The starting design is a 73-residue minibinder with one short strand and three helices, modelled against a DUF2314 domain-containing protein from Pseudomonadota.

Target sequence: MMKFALMLLPLFSGLSYAAEKIADKHQMVNVQDKNMAMAMEKARSTLDSFLAMSRNPPAGATGFKLKVMMSDDNGVEHFWMSPFKEVNSGFAGILANEPKVVKSVEWGKFYVFKREQISDWGYERDGKQMGSFTVCALFKSMPKDEVARYKKDYGFTCES

Starting binder: MKPVRFSDPPVTEEDLKKSLKKEGNADHLEFFENIDYYAEKTKGVEIKSKGYIDPEMNKLLEDLFEEFKKEKS

Structure prediction before any mutation:
Amino acid sequence: MMKFALMLLPLFSGLSYAAEKIADKHQMVNVQDKNMAMAMEKARSTLDSFLAMSRNPPAGATGFKLKVMMSDDNGVEHFWMSPFKEVNSGFAGILANEPKVVKSVEWGKFYVFKREQISDWGYERDGKQMGSFTVCALFKSMPKDEVARYKKDYGFTCES
Amino acid sequence: MKPVRFSDPPVTEEDLKKSLKKEGNADHLEFFENIDYYAEKTKGVEIKSKGYIDPEMNKLLEDLFEEFKKEKS
Repeated sequence: MMKFALMLLPLFSGLSYAAEKIADKHQMVNVQDKNMAMAMEKARSTLDSFLAMSRNPPAGATGFKLKVMMSDDNGVEHFWMSPFKEVNSGFAGILANEPKVVKSVEWGKFYVFKREQISDWGYERDGKQMGSFTVCALFKSMPKDEVARYKKDYGFTCES
Repeated sequence: MKPVRFSDPPVTEEDLKKSLKKEGNADHLEFFENIDYYAEKTKGVEIKSKGYIDPEMNKLLEDLFEEFKKEKS
């Protein structure tokens, strides 16, 4: 059963792209799912503090963003929305990633979403990425030299 | 089985703004910053979603944006 689970690691080019499900593979997918679930729970449990900060930013804090789960017939994809605005009955934002799975949405367009769709948050301060817990979860399954490049280029520290 | 993807590291707000300007959509950010006000004051509607993707609301936003652009021309 572990062998078919390897196909569930779509982030590794050799094993998981087509599976969209199981690969190695079962054990690795389960570990990645747990890390991702913990990351999303951390983001959701701290979301109110983040939103309060976004309304009255401290000096040097910029690039406030939300990661939002979207779904269509092709699957599920989590997108960064930046900028975003709190509205009377939820949120609006500009989709800031090129869709690769959920093709019913488009990069650079406006979307309305509910709080329940939010899976992460982030901002920049002093050249460092704050929050972005789901990105740090993804790093755990990526090649180390690629992780090092992201840390250098974007300021991720993932200290915890 | 349907795939699940988590997007790559964040795109900076500056990169998004440059891309919108390149595509002739520089007004997106101005409209967006006033979107709740514009919807309520010009169309009498509240911005909200009925689901995880709301095609009717998305269409409404698109129509409002086109009207916004015409007023600026």

The binder sits on two patches. Its residues 3 to 7 pair, backbone to backbone, with the target strand at Val76 and His78. Its helices cover a largely hydrophobic surface that includes target Ile94, Trp107, Phe110 and Val112. All structures and binding effects described here are computed predictions rather than measurements. Each design makes swaps in the best binder so far, called the baseline.

## Design 1

Ser7→Leu with Leu20→Ile scores far below the baseline. Binder Ser7 hydrogen-bonds to target Asn97 and the backbone of His78, whereas binder Leu20 only grazes the target. Leucine has no hydroxyl, so it may disrupt this polar network, although the variant yields no reliable pose in which to check.

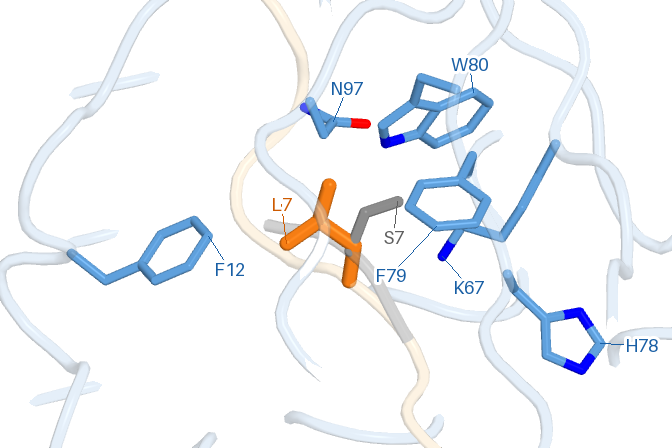
Ser7→Leu is shown near target Lys67, His78, Trp80 and Asn97, with the old side chain gray, the new one orange and target residues blue. These views use one predicted model apiece and draw its polar contacts as dashes; the text goes by what most predictions agree on, which may be fewer bonds.

## Design 2

Predicted affinity is lower with Arg5→Leu, Asp8→Gln and Leu29→Lys. Binder Arg5 forms a salt bridge with target Glu77, which leucine cannot replace. That is a plausible cost, but the model cannot place this binder with confidence, and the other swaps may contribute.

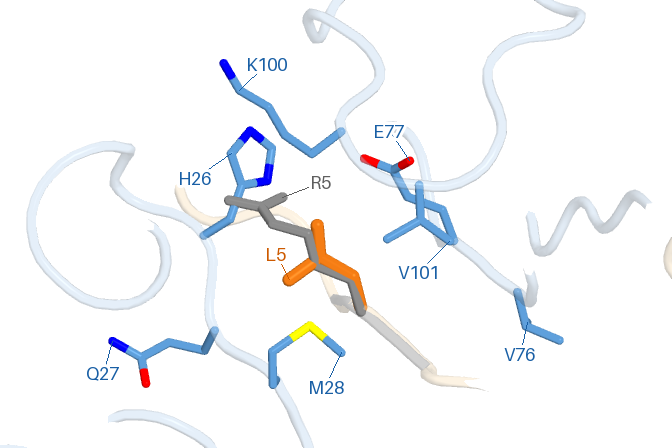
Arg5→Leu is shown with target Val76, Glu77, Lys100 and Val101.

## Design 3

Phe6→Leu and Ser7→Ile bring a predicted loss. Binder Phe6 rests against target Met36, Met40, His78 and Leu138, a site that the smaller leucine may fill less well. Position 7 also loses its hydroxyl again. No dependable pose emerges to support either explanation.

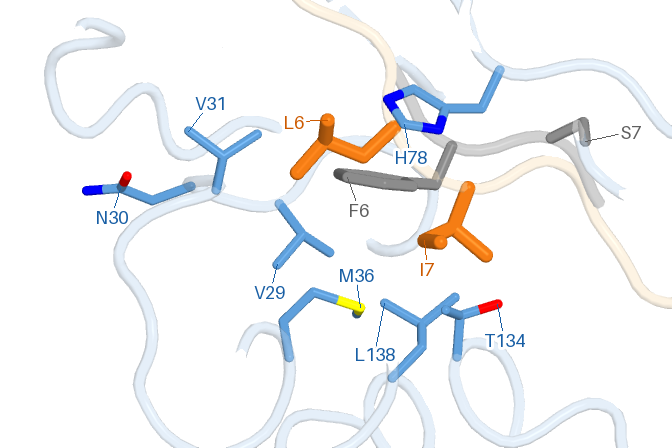
Phe6→Leu and Ser7→Ile appear with target Met36, His78 and Leu138.

## Design 4

The combination of Asp8→Glu, Leu20→Met and Ser49→His scores below the baseline. Binder Asp8 bonds to target Trp80 through its backbone, and binder Ser49 lies against target Val112. Larger side chains may fit these loops poorly, but the new pose is too uncertain to tell.

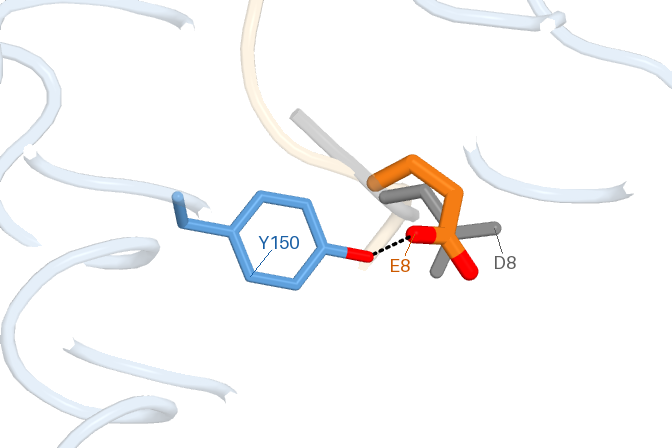
Asp8→Glu is shown beside target Tyr150.

## Design 5

Ser19→Val, Glu40→Lys and Ser73→Ala leave predicted affinity about the same. Binder Val19 keeps serine's contact with target Trp107 and adds Gly108, while binder positions 40 and 73 make no lasting contact before or after. The pose shifts, trading some contacts for others with no apparent net benefit. The starting design remains the baseline.

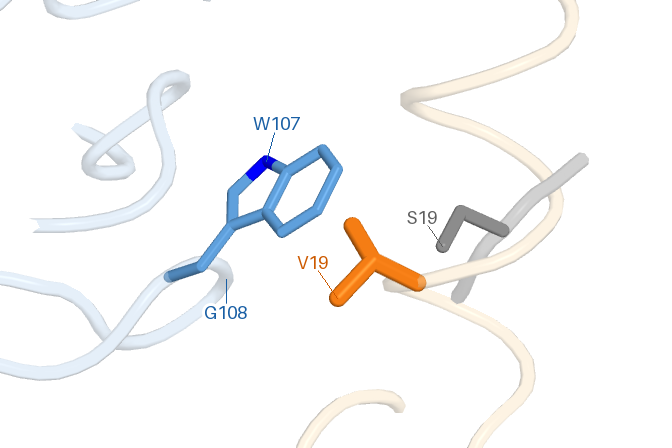
Ser19→Val is shown with target Trp107 and Gly108.

## Design 6

Arg5→Lys with Phe32→Asp produces a large predicted loss. Binder Phe32 covers a broad target patch that includes Pro83, Phe84, Ala92, Ile94 and Phe110. Aspartate would cover less and bring a charge that is costly to bury. It is the likelier cause, since lysine preserves the charge at position 5, but the swaps are not separated and no reliable pose results.

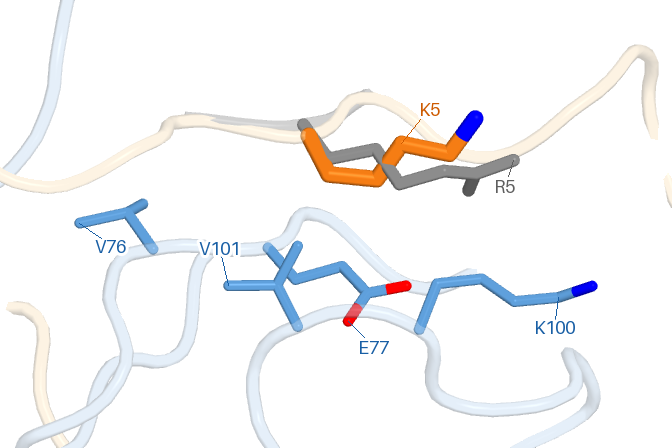
Arg5→Lys appears with target Val76, Glu77, Lys100 and Val101.

## Design 7

Ser49→Ala with Leu61→Ile scores far above the baseline. Where serine touched only target Val112, alanine also meets Phe113 and Lys114, and its backbone hydrogen-bonds to target Ser89. Binder position 61 stays against target Phe110. Removing the hydroxyl may let the loop settle closer, though neither swap is tested alone. Both are carried forward.

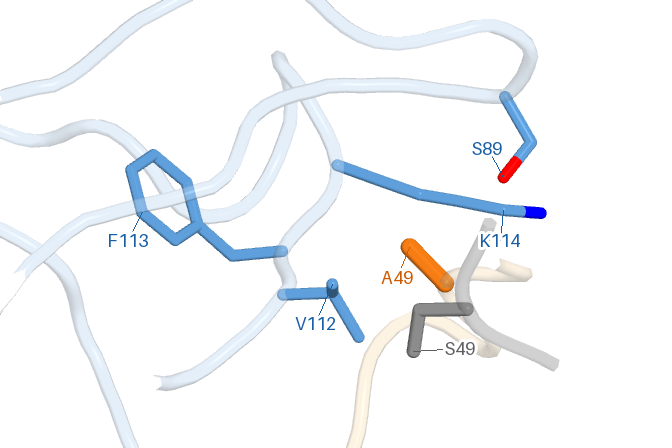
Ser49→Ala is shown among target Ser89, Val112, Phe113 and Lys114.

## Design 8

With Leu29→Met and Glu33→Gln, predicted affinity is lower. Binder Met29 makes fuller contact with target Pro83, and binder position 33 keeps its backbone bond to target Lys85. Elsewhere, the binder strand gains partners, but a hydrogen bond to target Asn97 and packing against Tyr150 disappear. The local contacts do not explain the loss, though these distant changes might.

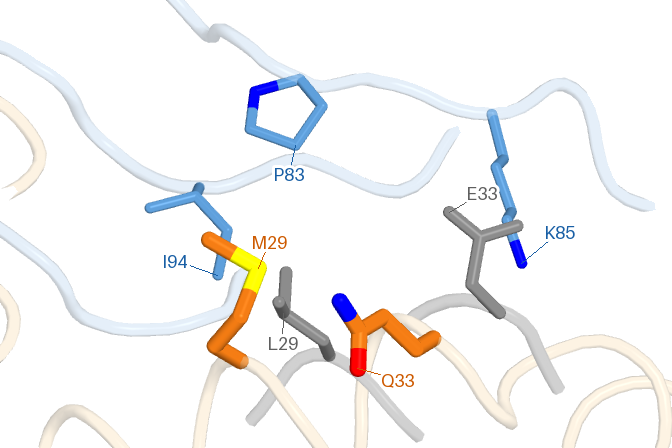
Leu29→Met and Glu33→Gln appear near target Pro83, Lys85 and Ile94, with the old binder laid onto the new pose.

## Design 9

Pro3→Lys and Gly51→Asp give a large predicted loss. Binder Pro3 pairs with the backbone of target Val76 and touches Val101, while binder Gly51 only brushes the target. Proline restricts a backbone and glycine permits unusual turns, so either swap could disturb the local shape. The variant has no trustworthy pose.

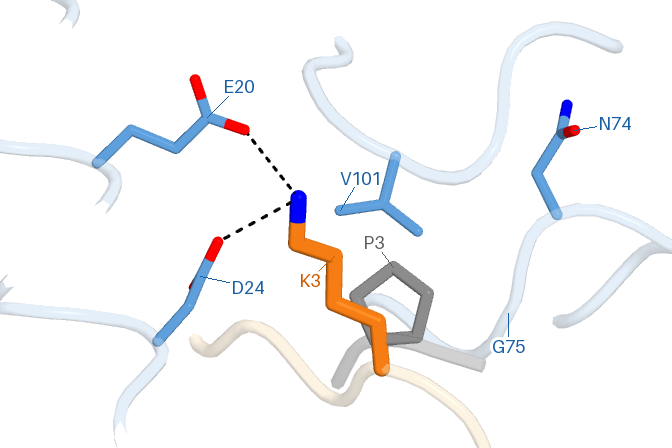
Pro3→Lys is shown with target Asn74, Gly75 and Val101.

## Design 10

Predicted affinity is higher with Glu23→Asp and Phe32→Met. The pose shifts, and binder position 23 moves from target Gly108 to Trp107, also approaching the like charge of Glu98. Binder Met32 retains only target Pro83 from the broad phenylalanine patch. These changes hardly explain a gain, which may come from new packing elsewhere, such as binder Leu16 on target Trp107. Both swaps join the baseline.

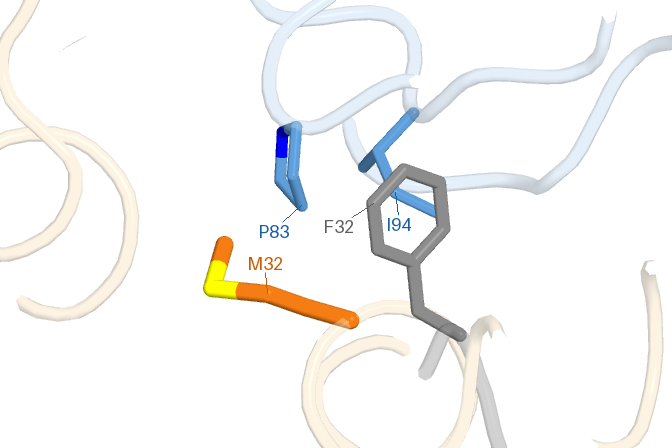
Phe32→Met appears near target Pro83 and Ile94, with the old binder laid onto the new pose.

## Design 11

Asp15→Glu, Asn25→Tyr and Lys50→Asn together bring a predicted gain. Two binder positions that lacked steady contacts now engage as the pose shifts. Binder Glu15, one carbon longer than aspartate, hydrogen-bonds to target Tyr154. Binder Tyr25 lies against target Trp107, Gly108 and Lys109 and bonds to the Trp107 backbone. Added reach plausibly explains the gain, since binder Asn50 makes little contact. All three swaps are kept.

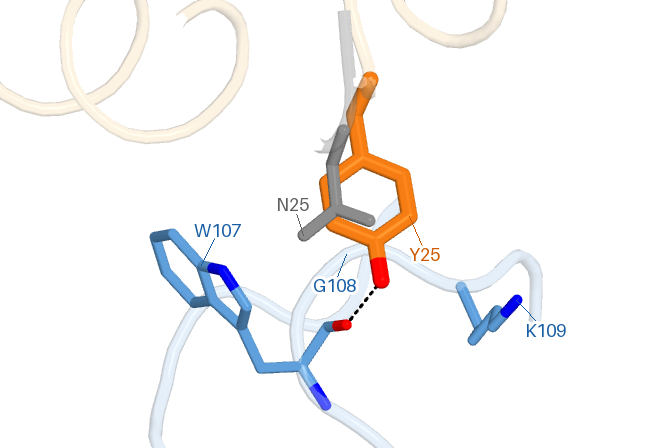
Asn25→Tyr appears with target Trp107, Gly108 and Lys109, with the old binder laid onto the new pose.

## Design 12

The design carrying Pro3→Arg, Leu16→Lys and Ile47→Gln scores far below the baseline. The pose shifts, and binder position 3 leaves target Val76 and Val101 for Met28 and Val29. Binder Lys16 bonds to the backbone of target Ser82 but loses leucine's packing on Ala96 and Trp107. Binder Gln47 gains a bond to target Gln117 while losing one to Lys114. The new hydrogen bonds apparently do not repay the lost pairing and hydrophobic contact.

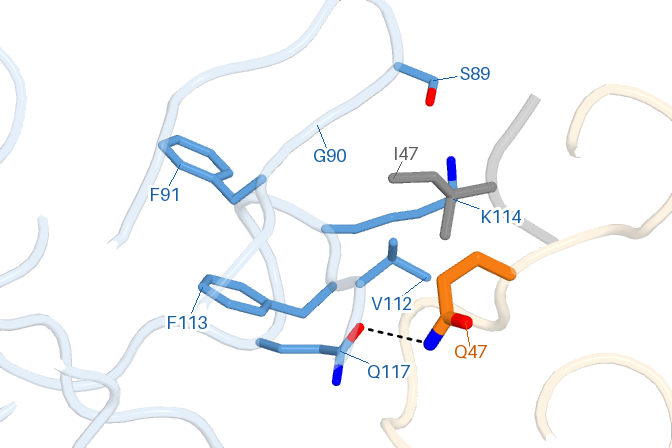
Ile47→Gln is shown among target Gly90, Val112, Lys114 and Gln117.

## Design 13

Predicted affinity is much lower with Pro3→Val, Met32→Glu and Lys43→Arg. In the current baseline, binder Met32 touches target Pro83, Phe84, Lys85, Ile94 and Phe110. As in design 6, an acid probably suits this patch poorly. However, the binder also loses Pro3, and the model finds no convincing pose.

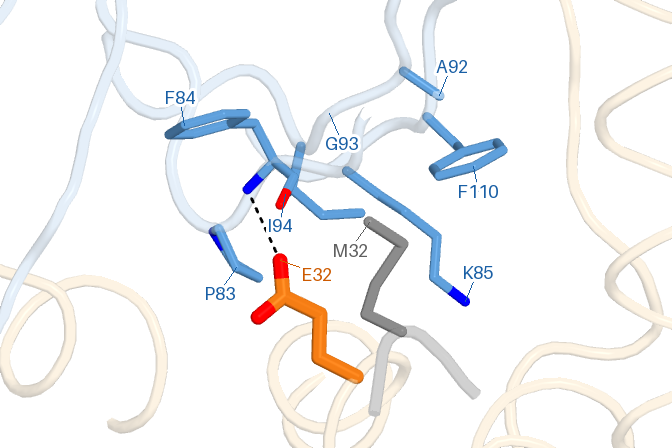
Met32→Glu is shown with target Pro83, Phe84, Lys85, Ile94 and Phe110.

## Design 14

Ile35→Leu, Asn58→Gln and Ile61→Leu score above the baseline. Binder Leu35 adds contact with target Val87. The longer Gln58 hydrogen-bonds to the target backbone at both Phe110 and Val112, where asparagine reached only Val112. Either addition could help. Binder position 61 returns to leucine with the same partners, suggesting that isoleucine is not essential there. All three swaps are carried forward.

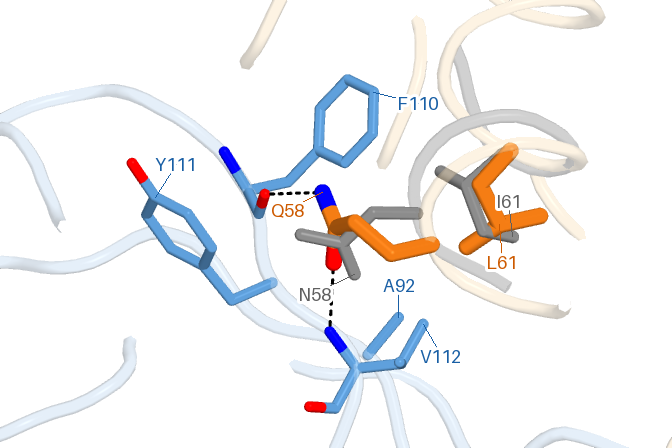
Asn58→Gln and Ile61→Leu appear with target Ala92, Phe110, Tyr111 and Val112.

## Design 15

Ile53→Tyr with Gln58→Trp leads to a large predicted loss. Binder Ile53 nestles against target Ser104, Val105 and Tyr111, but tyrosine holds no stable contact. Tryptophan loses both of glutamine's bonds to the target backbone and only grazes Val112. The pose shifts, suggesting that one or both rings are too bulky.

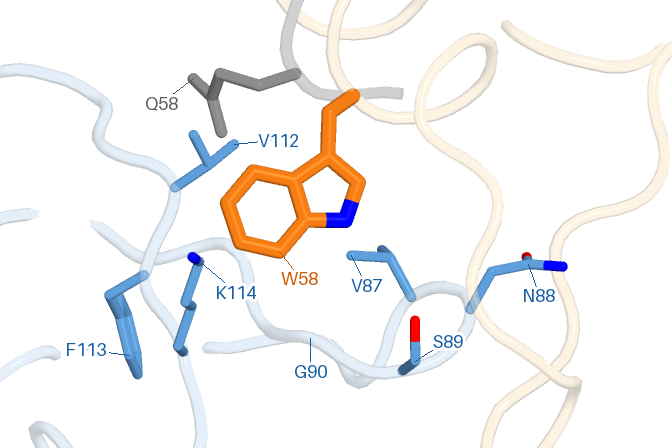
Gln58→Trp appears with target Val112, Phe113 and Lys114, with the old binder laid onto the new pose.

## Design 16

Met32→Leu and Val45→Ile score below the baseline. Binder Leu32 gains target Pro83 but loses Lys85 and Phe110, while binder position 45 gives up its faint contacts. Branched leucine may span the patch less well than flexible methionine, although its effect is not isolated. Neither swap is kept.

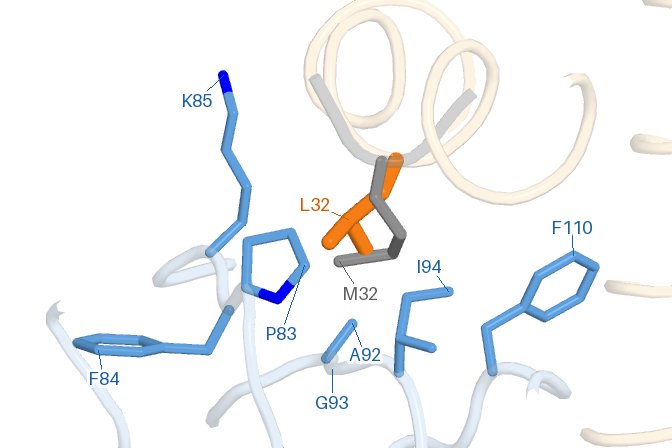
Met32→Leu is shown with target Pro83, Lys85, Ala92, Ile94 and Phe110.

## What the predictions favor

Design 14 is the best overall, with predicted affinity far higher than the starting design's and a confidently modelled interface. It carries Asp15→Glu, Glu23→Asp, Asn25→Tyr, Phe32→Met, Ile35→Leu, Ser49→Ala, Lys50→Asn and Asn58→Gln.

Final binder: MKPVRFSDPPVTEEELKKSLKKDGYADHLEFMENLDYYAEKTKGVEIKANGYIDPEMQKLLEDLFEEFKKEKS

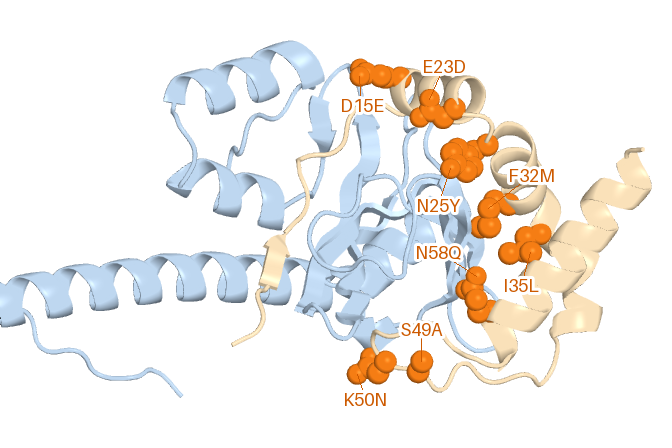
The final complex is shown with the target pale blue, the binder pale orange and side chains that differ from the start as orange spheres.

Because the swaps come in groups, preferences at single positions remain inferences. Along target Val76 to His78, the predictions favor an intact paired strand, with binder Pro3 for shape, Arg5 for the salt bridge, Phe6 for hydrophobic packing and a small, polar Ser7.

Across the surface from target Ile94 to Trp107, Phe110 and Val112, they favor nonpolar binder side chains at positions 16, 32, 47, 53 and 61, with methionine at 32 and a small alanine nearby at 49. Around this core, they favor hydrogen-bonding side chains long enough to reach the target, as binder Glu15, Tyr25 and Gln58 do.

The changes to avoid, on these predictions, are acids at binder position 32, branched hydrophobic residues at 7, replacement of Pro3, polar residues at 16 and 47 together, and large rings at 53 and 58 together.